The target is the Gsr0615 protein.

Target sequence: MPDVTLSLPDEILLALKLTPNQLGDEMRFAAAVKLYELERLSSGAAANLAGVPRTVFLSKLADYGVSSFRLGKEELSEDMRSA

Starting minibinder: SNPFIDAVIRVIKREDPGATIRDVERDGNTVLVIMRLKMKVDESDKRQVRRLLKRLAFRIVREIRDAGAQVEWIKLTLISGRIIVIVQLEPPNN

Co-folded model of the target and the binder:
Amino acid sequence: MPDVTLSLPDEILLALKLTPNQLGDEMRFAAAVKLYELERLSSGAAANLAGVPRTVFLSKLADYGVSSFRLGKEELSEDMRSA
Amino acid sequence: SNPFIDAVIRVIKREDPGATIRDVERDGNTVLVIMRLKMKVDESDKRQVRRLLKRLAFRIVREIRDAGAQVEWIKLTLISGRIIVIVQLEPPNN
Repeated sequence: MPDVTLSLPDEILLALKLTPNQLGDEMRFAAAVKLYELERLSSGAAANLAGVPRTVFLSKLADYGVSSFRLGKEELSEDMRSA
Repeated sequence: SNPFIDAVIRVIKREDPGATIRDVERDGNTVLVIMRLKMKVDESDKRQVRRLLKRLAFRIVREIRDAGAQVEWIKLTLISGRIIVIVQLEPPNN
């Protein structure tokens, strides 16, 4: 499995308030999202790049400005039934 | 066959008969459906996209309830002509 190593200016870590490991995780995830958006990677390959399960990857796309809509317990409760 | 995956596909195809299946998966109580839409959607028109996703979400929940399950949450995402549906089902009672 090949490794990719990046050297980054210290001010990037300070600006984002991230450890190097956290920054690496965020960069992998952001790249995975963009490559999936561009159809250069499948959802499975993009999830592998991001280092997360496919369903987790797909559920987090909204965090990157992708249009999404969610209904949770408050919207789906028995008390909110029409009629 | 999986009735909840089928329910999602049926709702989306009712909106867009030309939509095609890209992937389906059920892992325990999580249902994933990815479809490519044939209909043209202006993804920069955020209000129109939200109305579409909201309409689909409520219809999917109704169809899943009619098929005998309760929904804990549902999320729909539209990205580059693909619609991604994730449904988290409630565990069955007892």

All structures and binding effects described here are computed, not measured.

Round 1 is L53→F + I74→V + I86→R, after which the binder is predicted to hold the target much more loosely than the starting design does. On binder strand 4, I86 rests against target T55, L58 and S59, a fit that arginine largely loses. Binder V74 keeps its backbone bond to target L71 but loses the packing there, while F53 adds contact with target S67. Lost nonpolar contact is a plausible cause, though no single mutation can be blamed. The starting design remains the current lead.

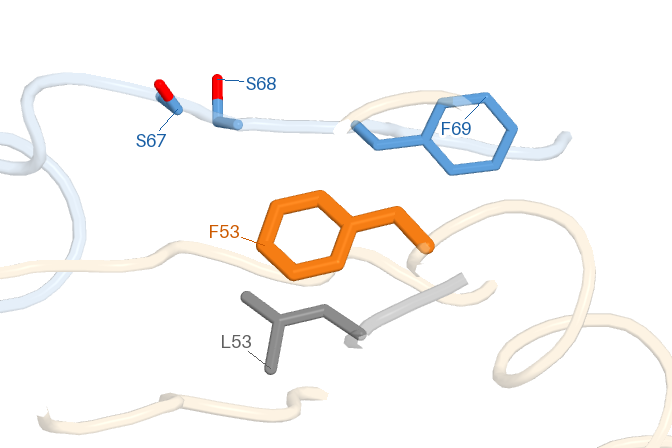
Binder L53→F beside target S67, S68 and F69, with the old side chain gray, the new one orange and target residues blue. Each close-up shows one of several predicted models, with close polar atoms joined by dashes; the text follows the consensus of the predictions, so the two can differ.

Round 2 is E25→A, and its predicted effect on affinity is strongly detrimental. E25, on binder strand 1, forms a salt bridge with target R54. Alanine is short and uncharged and only grazes that surface, so the charge pair appears to matter even with binder D23 also serving that arginine.

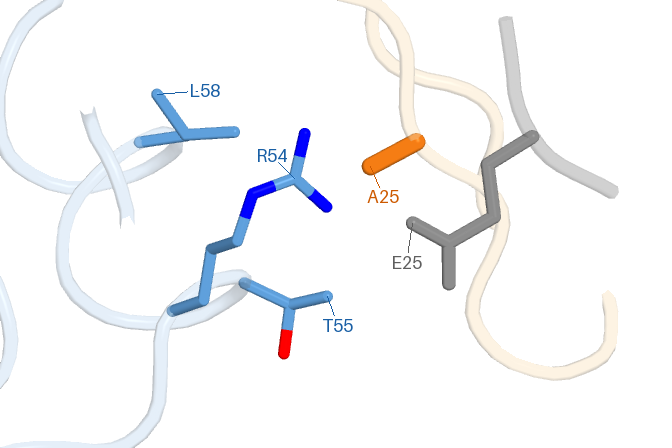
Binder E25→A with target R54, T55 and L58.

In round 3, what L32→E + K75→R + L78→Y does to modelled binding is weaken it. Binder position 32, on strand 2, trades contact with target L58 for a salt bridge to R54 and a hydrogen bond to T55. On strand 3, binder R75 brings its positive charge close to target R70, while Y78 keeps the backbone bond to target S67. Repulsion and lost packing may outweigh the polar gains.

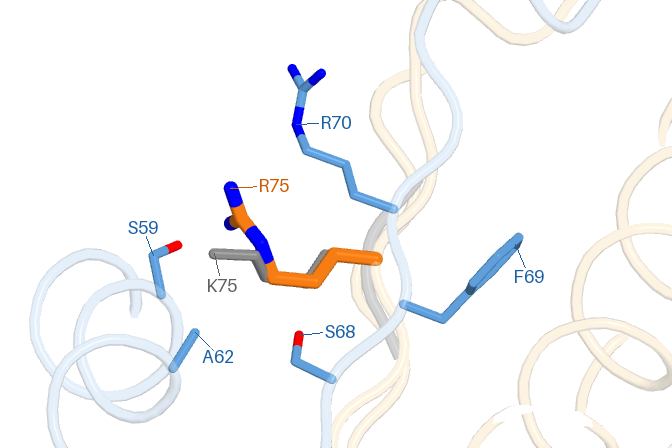
Binder K75→R with target S59, S68 and R70.

In round 4, the expected effect of A57→I is that binding gets weaker. On binder helix 2, both side chains touch target F69 and L71, but with isoleucine present, binder I74 loses its packing against L71. The extra bulk may crowd a site that alanine already fits.

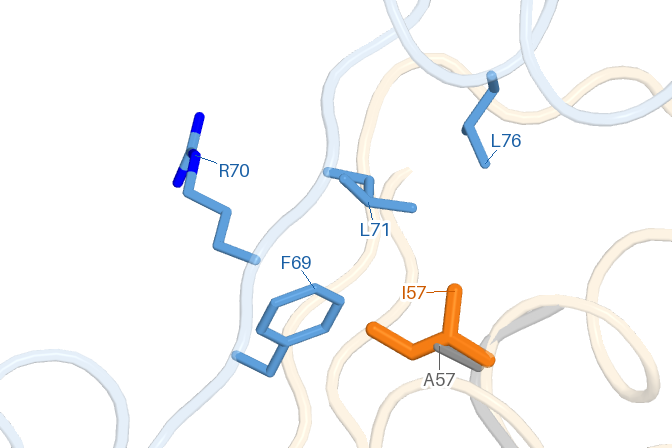
Binder A57→I with target F69, L71 and L76.

In round 5, the T77→S variant is predicted to bind the target better. T77, on binder strand 3, lies against target L61, V66 and S68. Serine gives up that packing and hydrogen-bonds to target S68, perhaps because its hydroxyl turns more freely without the methyl group. This variant becomes the current lead.

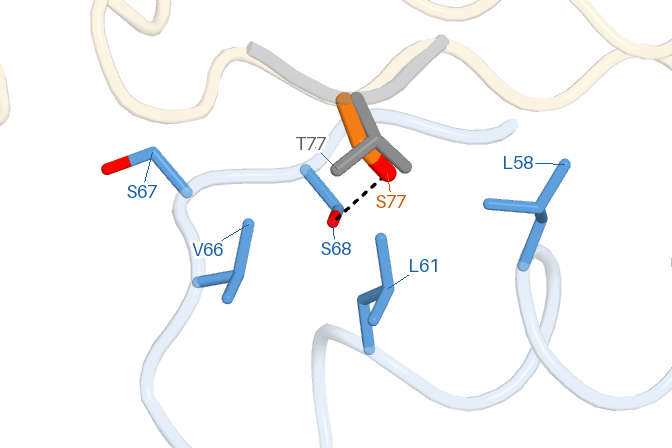
Binder T77→S with target L61, V66 and S68.

In round 6, the D23→E + L76→R + E90→S variant shows far poorer predicted binding. Binder E23 keeps the salt bridge to target R54 and adds a hydrogen bond to S43, and binder position 90 stays peripheral. On strand 3, binder R76 keeps its backbone pairing and now presses against target F69 and L71, while binder L53, K54 and A57 lose contacts with target S68 or F69. The arginine may be displacing helix 2.

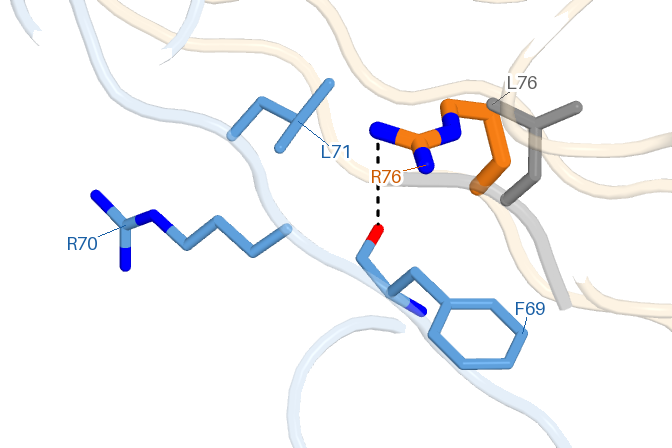
Binder L76→R with target F69, R70 and L71.

After V49→N + R65→L + I74→V in round 7, the binder is expected to hold the target much more loosely than the current lead does. On helix 2, binder N49 gains a hydrogen bond to target S67, but L65 loses the arginine's contact with target M80. Binder V74 retains its contacts with target L71 this time. Packing also lapses at binder K75 and I79, so the cost is hard to assign.

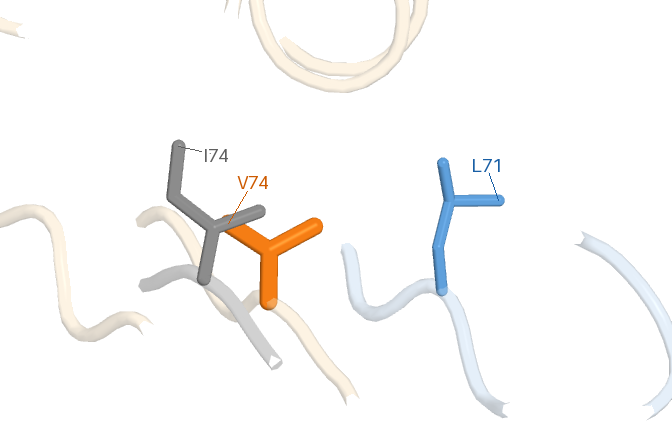
Binder I74→V with target L71.

Round 8 is E90→Q, with no effect on affinity expected. Binder E90 sits in a loop and only brushes target K73, and glutamine makes no lasting contact, so the charge seems to contribute little. The mutation is not kept.

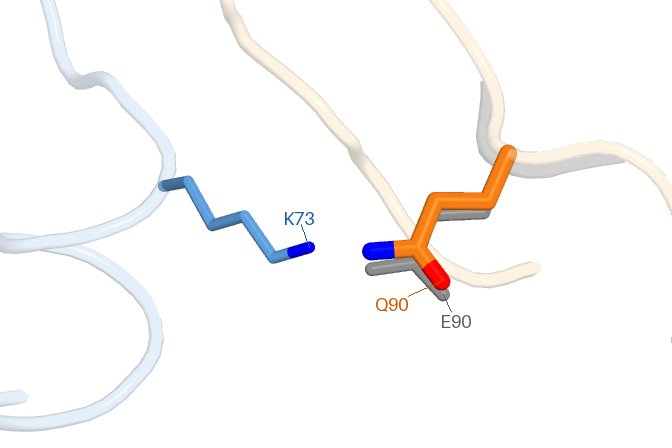
Binder E90→Q with target K73.

In round 9, what V24→T + F58→Y + K75→Q does to computed binding is strengthen it. On helix 2, binder Y58 keeps the ring's contacts with target L71 and D79, reaches M80 and hydrogen-bonds to D79. Binder Q75 removes a positive charge beside target R70 and hydrogen-bonds to both that residue and the target S59 backbone. Binder position 24 stays off the interface. Either Y58 or Q75 could explain the gain, and all three mutations join S77 in the current lead.

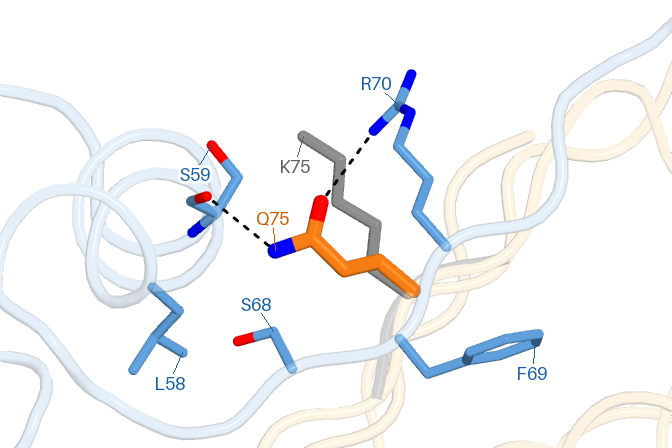
Binder K75→Q with target S59, S68 and R70.

In round 10, the expected effect of E25→L + S80→K + R82→I is that binding gets much weaker. Binder L25 loses the salt bridge to target R54, as alanine did. On strand 4, binder I82 cannot replace the arginine's hydrogen bonds to the backbone of target Y36 and E37. A new salt bridge from binder K80 to target E37 apparently falls well short of compensating.

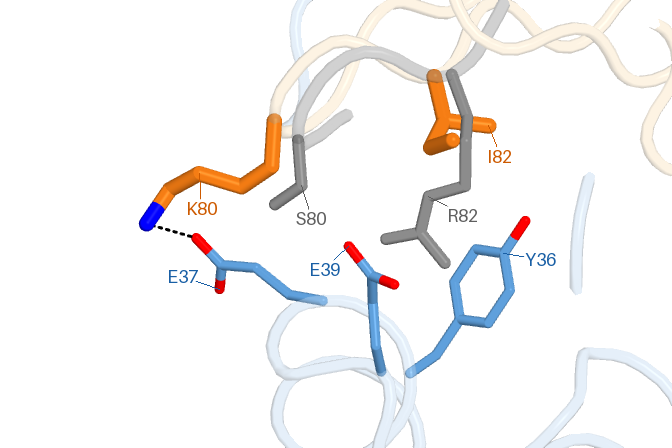
Binder R82→I + S80→K with target Y36, E37 and E39.

In round 11, the R47→E + S80→G + E90→V variant is predicted to bind about as well as the current lead. Binder positions 47 and 90 have little or no target contact either way. Glycine removes the hydrogen bond from binder loop residue S80 to the target E37 backbone, which suggests that bond is dispensable. The current lead stands.

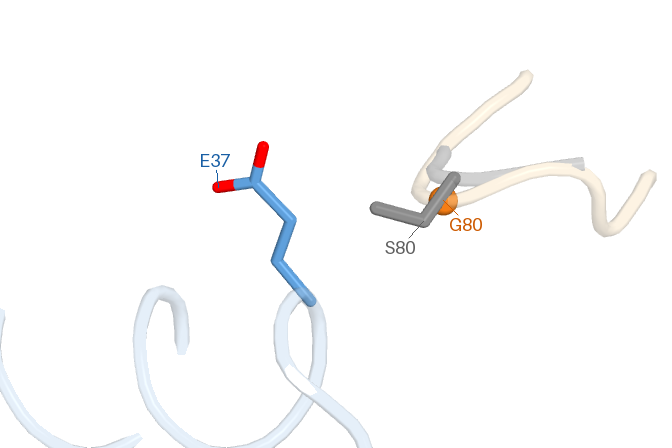
Binder S80→G with target E37.

In round 12, the V71→I variant shows essentially unchanged predicted binding and is not kept. This binder loop position leans on target L76 with either side chain, so the additional carbon seems to be tolerated without adding much.

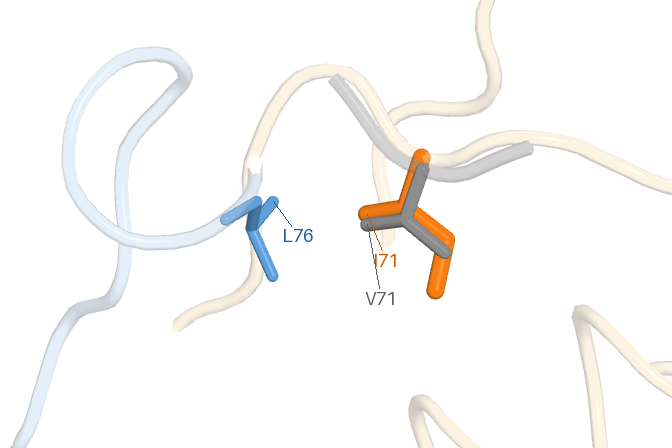
Binder V71→I with target L76.

After V61→A + R82→Q + I84→H in round 13, the modelled binder holds the target far more loosely than the current lead does. On helix 2, binder A61 scarcely reaches target L76 and M80, which valine covered. Binder Q82 loses the bonds to the backbone of target Y36 and E37. Nearby, binder H84 gains a hydrogen bond to target Y36 but leaves L58. Any of these losses could contribute.

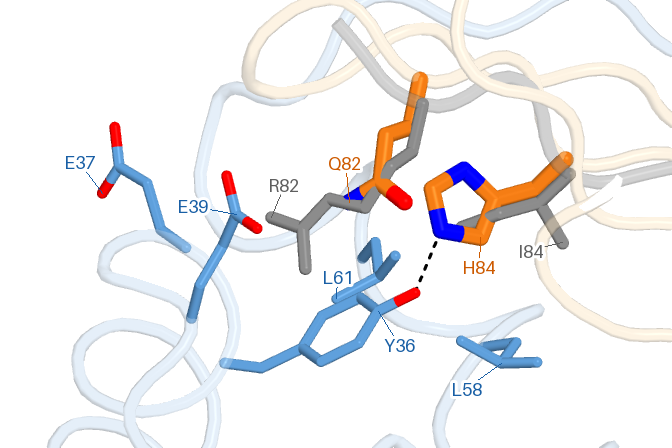
Binder I84→H + R82→Q with target Y36, E37, E39 and L58.

Round 14 is S80→G alone, and no effect on affinity is expected. The hydrogen bond to the target E37 backbone disappears again, now with no other mutation to mask a cost, which supports the view that it adds little. The current lead keeps serine.

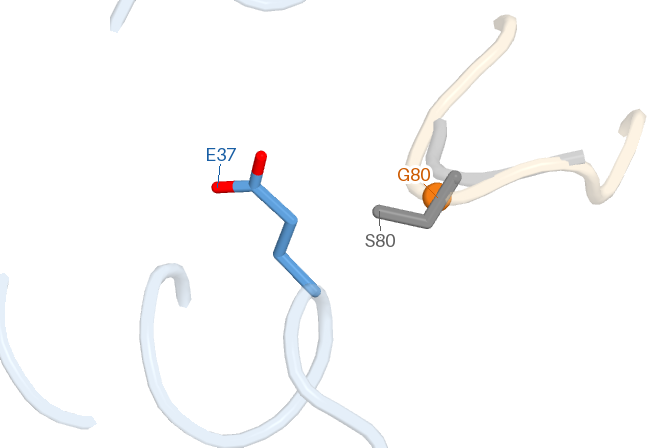
Binder S80→G beside target E37.

In round 15, what Y58→F + Q75→L + S77→L does to predicted binding is leave it about as is. The hydrogen bonds from these side chains to target D79, S59, R70 and S68 vanish. In exchange, binder L75 lies against target S59 and R70, and binder L77 nestles among target L61, A62, V66 and S68. Nonpolar contact may be standing in for the polar bonds. The current lead is unchanged.

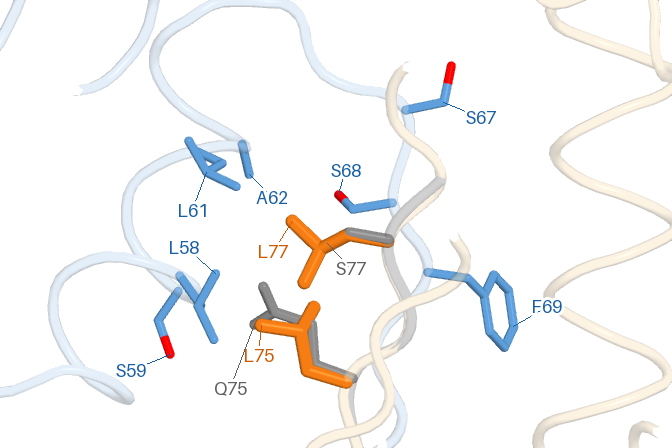
Binder S77→L + Q75→L with target S59, L61, A62 and S68.

In round 16, the expected effect of I21→V is that binding gets neither stronger nor weaker. This position on binder strand 1 has no persistent target contact with either residue, and isoleucine stays.

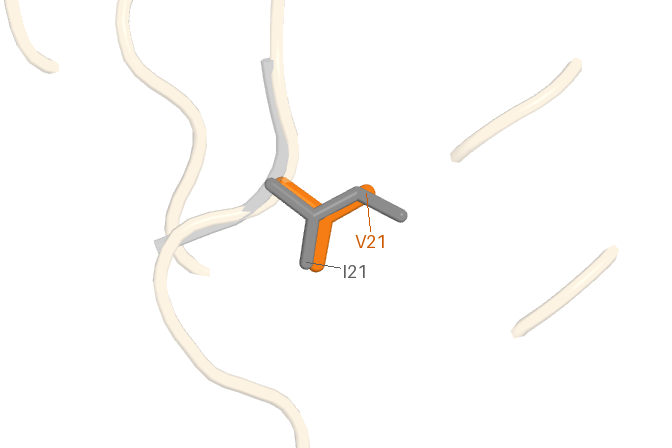
Binder I21→V, with no target residue near enough to draw.

In round 17, the M39→K + A67→L + S80→G variant is computed to bind about as well as the current lead. Binder positions 39, in a loop, and 67, on helix 2, remain off the interface, and G80 once more sheds the bond to target E37 at no apparent cost. None is carried forward.

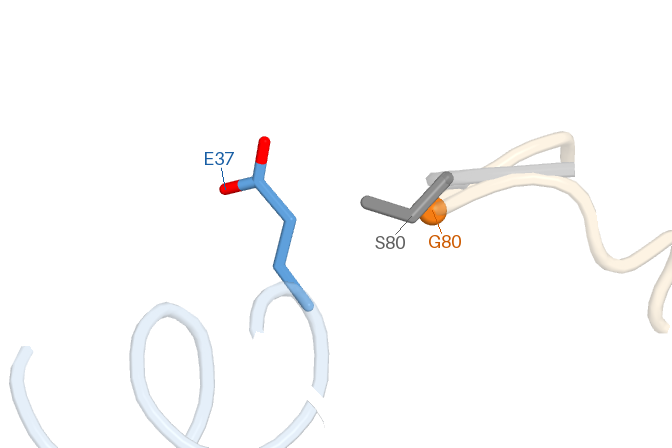
Binder S80→G next to target E37.

In round 18, the Q48→G variant shows about the same predicted binding and is not kept. Glycine can destabilize a helix, but neither residue at this spot on binder helix 2 engages the target.

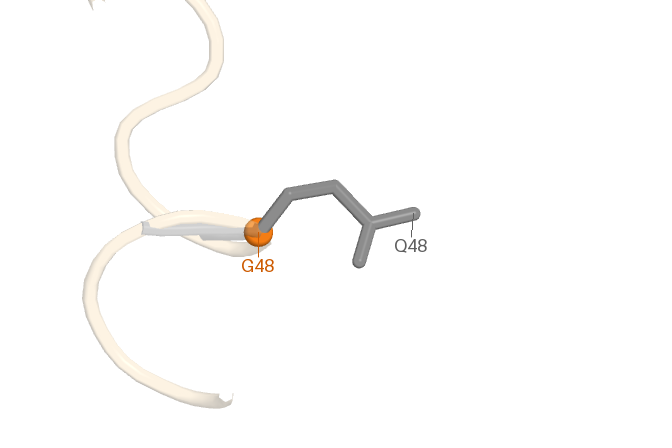
Binder Q48→G, with no target residue close enough to show.

The best design overall is the round 9 lead, carrying V24→T + F58→Y + K75→Q + T77→S. It is predicted to bind far better than the start, with a confidently modelled interface.

Final sequence: SNPFIDAVIRVIKREDPGATIRDTERDGNTVLVIMRLKMKVDESDKRQVRRLLKRLAYRIVREIRDAGAQVEWIQLSLISGRIIVIVQLEPPNN

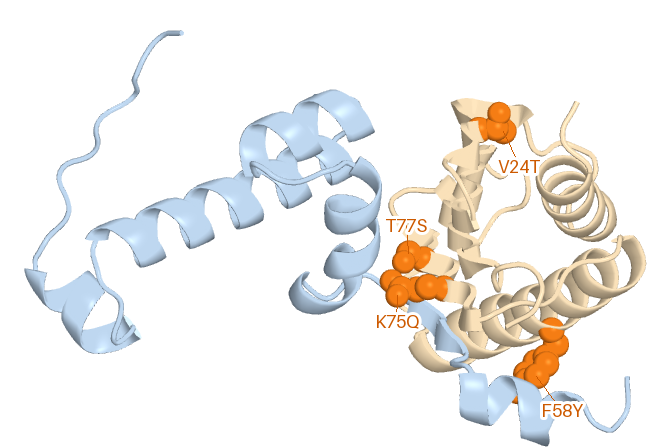
The final complex, with the target pale blue, the binder pale orange and side chains that differ from the start as orange spheres.

The predictions favor a binder whose strand 3 pairs with the target backbone, through binder positions 72, 74, 76 and 78 opposite target K73, L71, F69 and S67. Alongside, helix 2 covers target F69, L71, L76 and M80 with L53, a small A57, an aromatic residue at 58 and V61. Target R54 calls for acidic partners at binder 23 and 25, and E25 has the clearest support from a single mutation. On strand 4, the favored designs keep R82 for the backbone of target Y36 and E37, and I84 and I86 against target L58, although that evidence comes from combined mutations.

At binder 77, serine is favored over threonine. Binder Q75 and Y58 are favored as part of a group, though leucines at 75 and 77 with F58 do about as well. Binder positions 21, 39, 47, 48, 67, 71, 80 and 90 each accept at least one change with no predicted gain or loss. The predictions argue against removing the acid at binder 25 or putting isoleucine's bulk at 57 and, less certainly, against arginine at 75, 76 or 86, shrinking V61 or I74, and replacing R65 or R82.